Interviewer: What is the target, and where is its site?

Designer: It is a bacterial acyl carrier protein. The modelled site combines a largely hydrophobic helical surface, flanked by acidic residues, with a neighbouring loop. All structures and outcomes here are computed predictions, not measurements.

Interviewer: The target sequence is: MFERLLKIIKETMPDADVSDADENSRLIEDLGFDSIGLMMLAMALEDEFGVRFTNSINFVTVKDVINYLEKHATK

The starting binder, a nanobody numbered sequentially along its chain, is: QVQLQESGGGLVQPGGSLRLSCAASGLPVSGNDVSWYRQAPGKERELVATTFGRDGSTQYADSVKGRFTISRDNAKNTVSLQMNSLKPEDTAVYYCNLLRIYRGAWSMYWGQGTQVTVSS

Computed backbone of the complex, before any changes:
Amino acid sequence: MFERLLKIIKETMPDADVSDADENSRLIEDLGFDSIGLMMLAMALEDEFGVRFTNSINFVTVKDVINYLEKHATK
Amino acid sequence: QVQLQESGGGLVQPGGSLRLSCAASGLPVSGNDVSWYRQAPGKERELVATTFGRDGSTQYADSVKGRFTISRDNAKNTVSLQMNSLKPEDTAVYYCNLLRIYRGAWSMYWGQGTQVTVSS
Repeated sequence: MFERLLKIIKETMPDADVSDADENSRLIEDLGFDSIGLMMLAMALEDEFGVRFTNSINFVTVKDVINYLEKHATK
Repeated sequence: QVQLQESGGGLVQPGGSLRLSCAASGLPVSGNDVSWYRQAPGKERELVATTFGRDGSTQYADSVKGRFTISRDNAKNTVSLQMNSLKPEDTAVYYCNLLRIYRGAWSMYWGQGTQVTVSS
């Protein structure tokens, strides 16, 4: 799961420094996503994992996204 | 519970106009990024327009520049998309999206979609 997610992060934000990324990396503060980047990431993840991001979830870290994907992915 | 509800879709002739509306509940549109996306059958979702919450600036896909206008009404808690000079290529389901970034966290919300059909 982490490696699939990391690949999509790199594709979405080619300028991101992911060399030291782990599950505790913060998408905004550590990896540098802005609003457009987050939108592109979310769309790519929805297509890759067969999920839909929905309300009430506050994502901060890569682990938060992995936990959501593990619970909801259909692919 | 945050909900986004799109309205205003329908069937229109080429050259016609429609005005889409996205009504938000549970969160304000003020201060948050609100975007319109569209997806035609068999195609990827495409960004159409965004109004940014930080400064109110807007961004448009090249394919709609000069024809579509995004606007927000903070008092009504809505975002609208005025679509003029519609073409058959504009046929798609249109989705409203709200992105909230707060204290280093992000949350994303999608509406159910509204169908726009431009038929010659």

Would you expect A105→P + Y109→R to help it engage the target?

Designer: In the binder's CDR3 loop, A105 rests against target N58, and Y109 against target N55. No, the pair should greatly hinder engagement. No reliable pose emerges. Proline may strain the loop, or arginine may replace the ring poorly.

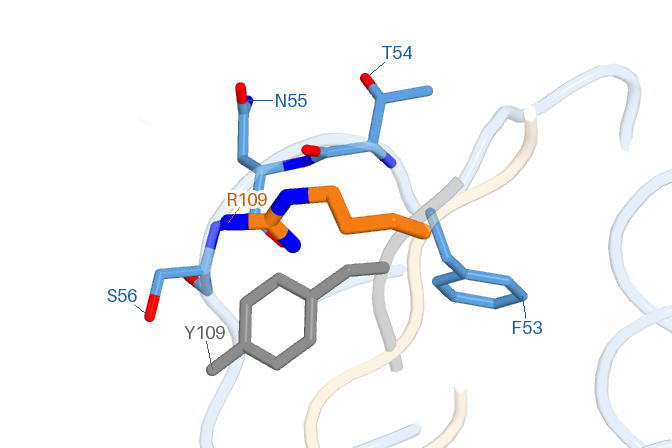
Y109→R is shown near target F53, T54, N55 and S56, with the old side chain gray, the new one orange and target residues blue. Throughout, dashed lines are the polar contacts of just the one model drawn; the discussion ignores those that don't recur across predictions.

Interviewer: Does D33→F + S107→N bind more tightly than the starting design?

Designer: D33, in CDR1, hydrogen-bonds to target S35, and S107, in CDR3, to target N58. No, predicted binding is weaker. The binder's placement becomes uncertain, perhaps because larger side chains disturb those polar contacts.

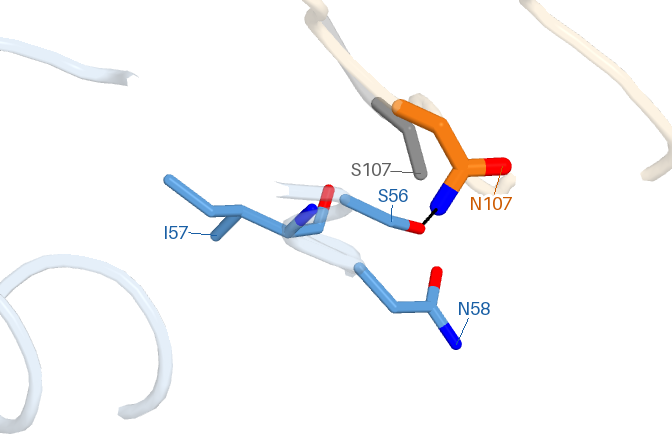
S107→N is shown beside target S56, I57 and N58.

Interviewer: Is S107→I alone neutral?

Designer: It removes the hydroxyl that bonds to target N58. No, it is predicted to be detrimental. Without a dependable pose, I can only suspect that a small polar residue fits this spot better.

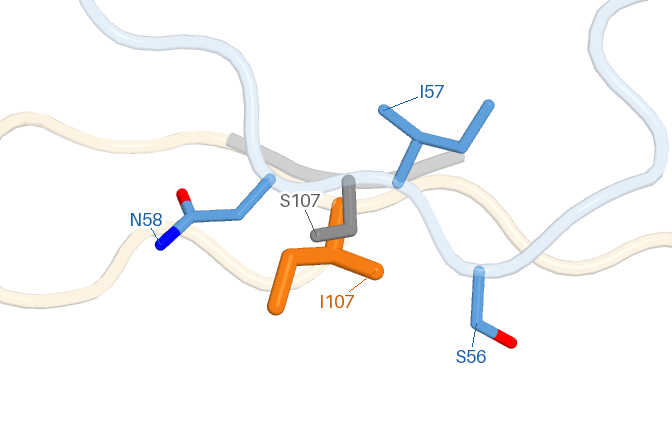
S107→I is shown beside target S56, I57 and N58.

Interviewer: Would G104→N + S107→L be a gain or a loss?

Designer: G104, in CDR3, grazes target I28, E29, F59 and V60, while S107 bonds to target N58. A predicted loss. The complex is unresolved, though added bulk at either position could crowd the loop.

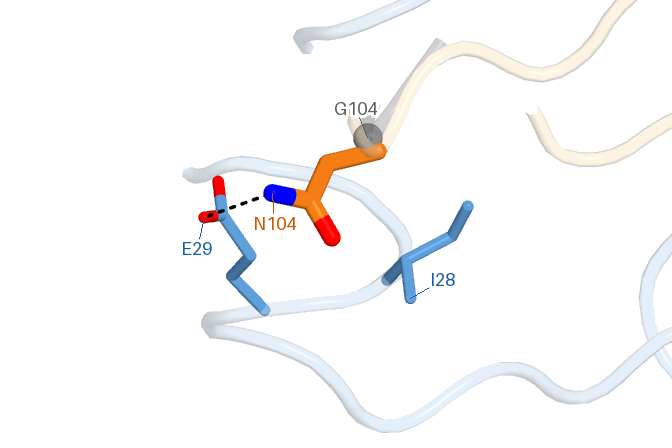
G104→N is shown near target I28 and E29.

Interviewer: Is D33→S + I101→S better, worse or the same?

Designer: D33 bonds to target S35, and I101, in CDR3, lies against target I28, S35 and L38. Far worse, by prediction, with no trustworthy pose. Losing isoleucine's hydrophobic contact is a plausible cause, but neither substitution is isolated.

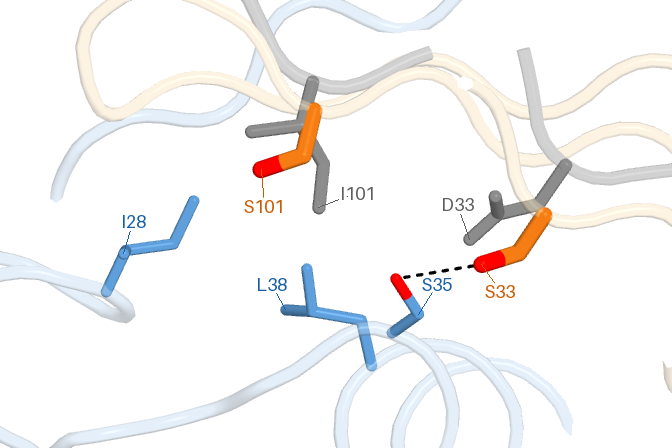
D33→S + I101→S is shown with target I28, S35 and L38.

Interviewer: How does A105→K stack up against the starting design?

Designer: The alanine's methyl group meets target N58. The mutant falls behind in predicted binding. Its position on the target is unclear; a long, charged side chain may be hard to accommodate there.

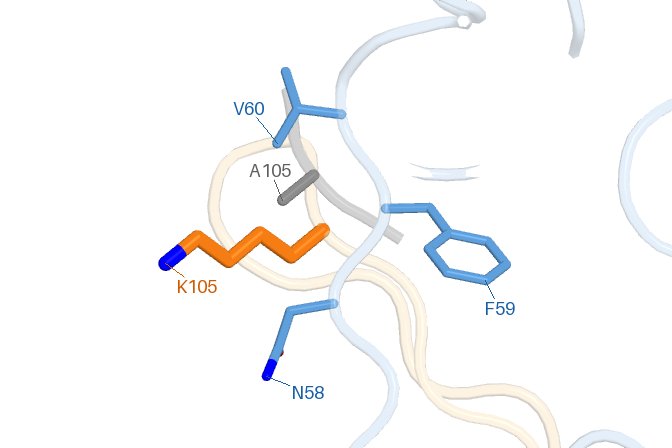
A105→K is shown near target N58, F59 and V60.

Interviewer: Would you expect F52→I to help?

Designer: F52, in CDR2, leans on target I36. Yes, it should help, and this becomes the best design so far. I52 only brushes target S35, while binder Y109 gains contact with target S56. A smaller hydrophobic residue may let the binder settle better.

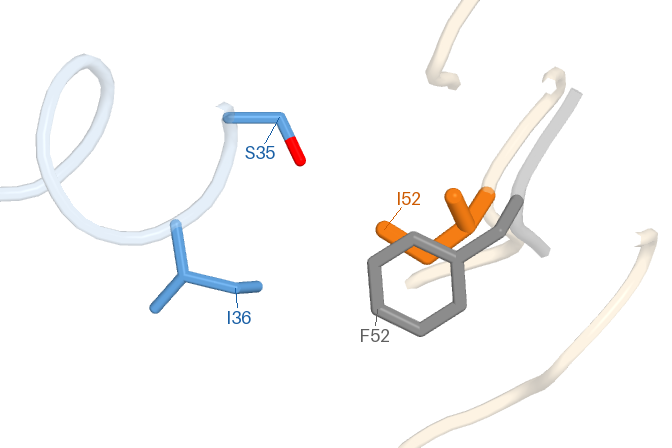
F52→I is shown beside target S35 and I36.

Interviewer: Does adding Y109→F make it bind more tightly?

Designer: Y109 now touches target N55 and S56. No, computed binding is essentially unchanged, so tyrosine stays. Phenylalanine keeps the N55 contact but not S56, and binder R45 gains packing against target E46. The hydroxyl seems dispensable.

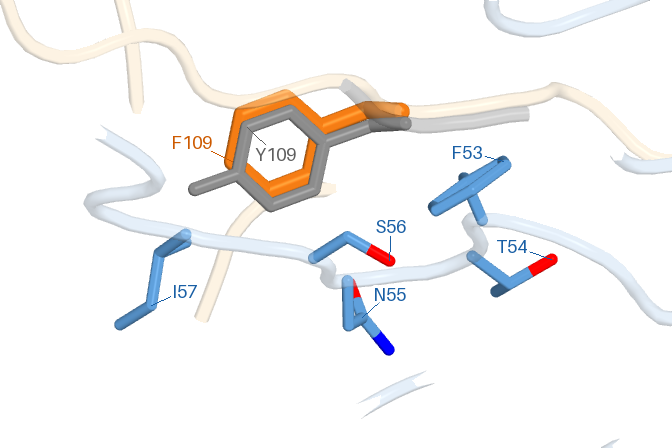
Y109→F is shown along target F53 through I57.

Interviewer: Is G104→H a neutral change?

Designer: The glycine lightly touches target I28, E29, F59 and V60. No, it is modelled as detrimental. Histidine packs against target E29 and hydrogen-bonds to it, so the contacts don't explain the loss. The loop may need glycine's backbone freedom.

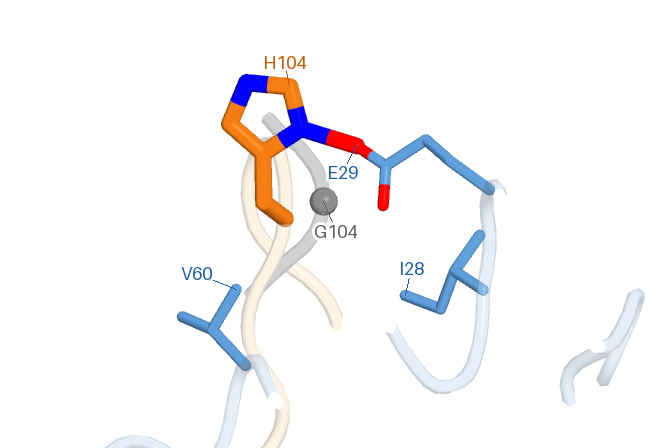
G104→H is shown with target I28, E29 and V60.

Interviewer: Would S35→D, at the binder's own position 35, be a gain or a loss?

Designer: This CDR1 serine just reaches target M39. An expected loss. No convincing pose results; burying a charge beside methionine could be costly.

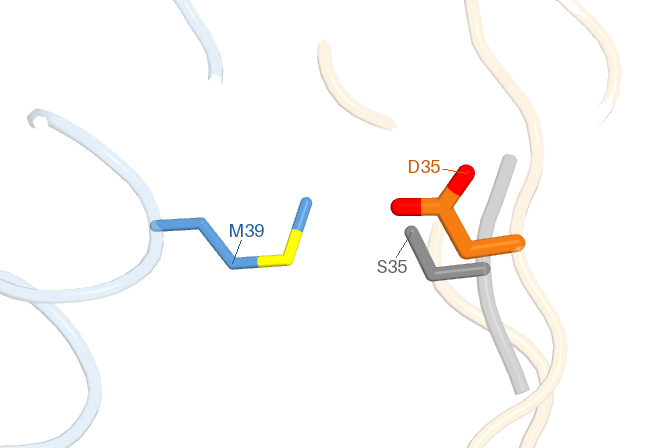
Binder S35→D is shown beside target M39.

Interviewer: Is W106→L + S107→H better, worse or the same?

Designer: W106, in CDR3, nestles against target L27, L38 and F59, with a backbone hydrogen bond to F59. S107 now only skims target N55, I57 and N58. Worse, by prediction, and the binding geometry is uncertain. Leucine may underfill tryptophan's space, though histidine could also be responsible.

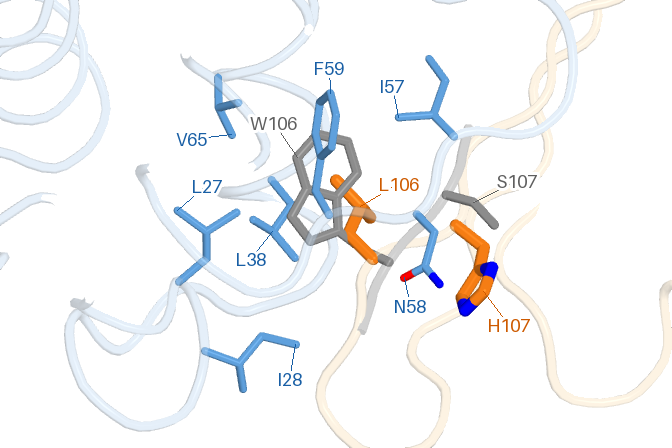
W106→L + S107→H is shown with target residues including L27, L38, N58 and F59.

Interviewer: How does D33→N stack up against the best design so far?

Designer: The aspartate hydrogen-bonds to target S35. The mutant comes out ahead in predicted binding and is carried forward. Asparagine keeps that bond, and a neutral amide probably sheds water more easily than a carboxylate.

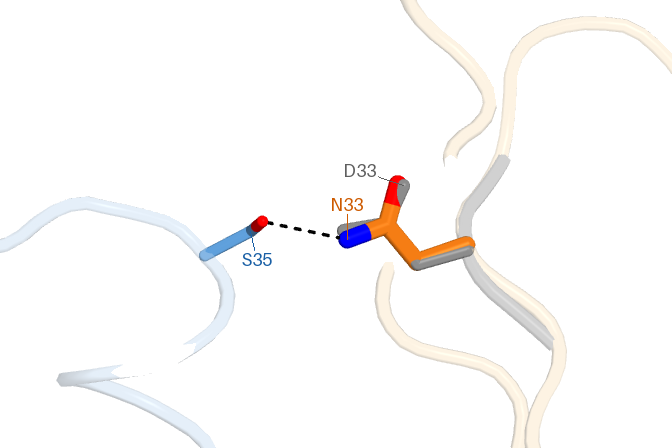
D33→N is shown beside target S35.

Interviewer: Would you expect I52→L + T58→L to help?

Designer: Both are in CDR2. I52 grazes target S35 and I36, while T58 makes no consistent contact. Yes, the pair should help, and both are kept. L52 sits against target I36, whereas L58 still has no regular partner. Leucine's shape may suit position 52, but an indirect effect from L58 remains possible.

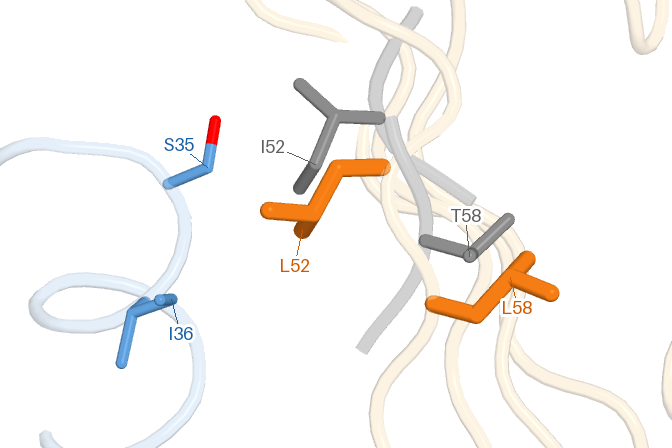
I52→L + T58→L is shown with target S35 and I36.

Interviewer: Does adding A105→S tighten binding?

Designer: A105 still rests on target N58. No, modelled binding is weaker. Serine only brushes target I28, N58, F59 and V60, and binder framework Y95 loses contact with target R52. A plain methyl apparently seats the loop better.

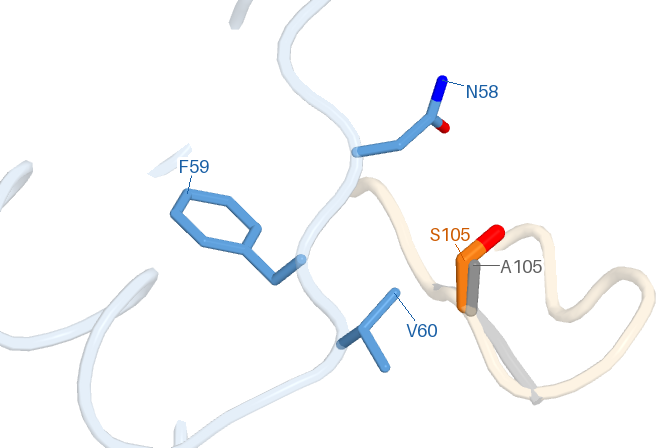
A105→S is shown near target N58, F59 and V60.

Interviewer: Is L99→M + S107→V neutral?

Designer: L99, in CDR3, contacts target S35, and S107 skims target I57 and N58. No, it is predicted to be highly detrimental. M99 reaches target S35, L38 and M39, and V107 meets target N58. Binder E44 gains a salt bridge to target R52, and binder R45 touches target T54.

However, binder N33 loses its bond to target S35, binder Y37 its contact with target M43, and R45 its salt bridge to target E46. The new packing may shift the binder away from more valuable contacts.

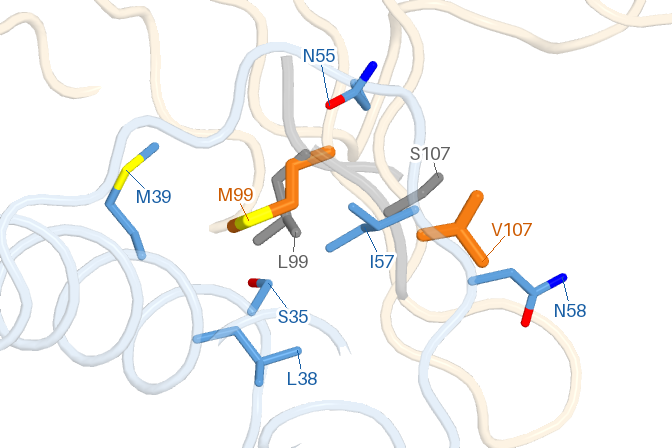
L99→M + S107→V is shown with target residues including S35, L38, M39 and N58.

Interviewer: Would P28→A + L52→N be a gain or a loss?

Designer: P28, in CDR1, has no lasting target contact, while L52 lies against target I36. A large predicted loss. A28 stays out of steady contact, N52 hydrogen-bonds to target S35, and binder S107 bonds to target N58. Yet binder T50, Y95 and M108 lose contact with target M39, R52 and M43, respectively. The new bonds probably don't repay the lost packing, though removing proline could also loosen CDR1.

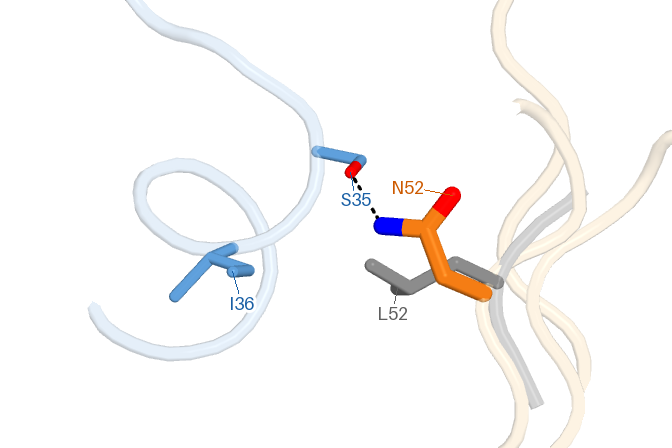
L52→N is shown beside target S35 and I36.

Interviewer: Which design is best overall?

Designer: The one carrying D33→N + F52→L + T58→L. Its predicted binding is far better than the starting design's, and its interface is confidently modelled. Its sequence is: QVQLQESGGGLVQPGGSLRLSCAASGLPVSGNNVSWYRQAPGKERELVATTLGRDGSLQYADSVKGRFTISRDNAKNTVSLQMNSLKPEDTAVYYCNLLRIYRGAWSMYWGQGTQVTVSS

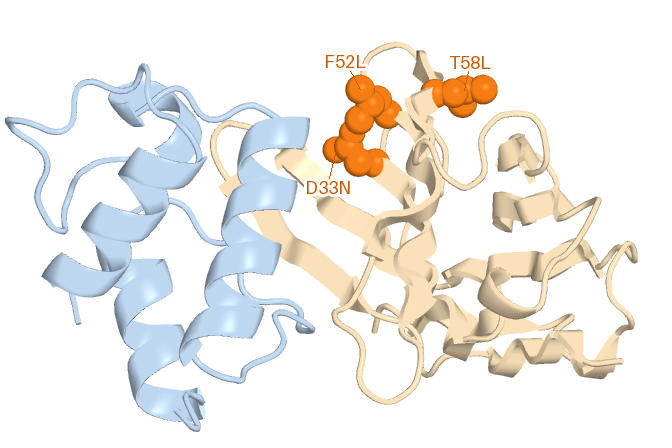
The final complex is shown with the target pale blue, the binder pale orange and side chains that differ from the start as orange spheres.

Interviewer: What does this target want from a binder?

Designer: The predictions favor a hydrophobic CDR3 face: W106 against target L27, L38, F53 and F59, L99 and I101 around target S35, and M108 against target A42, M43 and F53. Backbone hydrogen bonds tie this loop to target N55 and F59, and either tyrosine or phenylalanine serves at binder position 109. The framework contributes too, with Y37 and W110 covering target M43, and R45 pairing with target E46 and D47.

Near target S35 and I36, they favor a neutral hydrogen-bonding amide at binder position 33 and an aliphatic side chain at 52. Binder G104, A105 and S107 seem best left small and unchanged. The predictions argue against an acid beside target M39 and, from paired substitutions only, against shrinking binder I101 or W106 or making position 52 polar. Extra contacts appear to be a poor trade when existing ones are lost.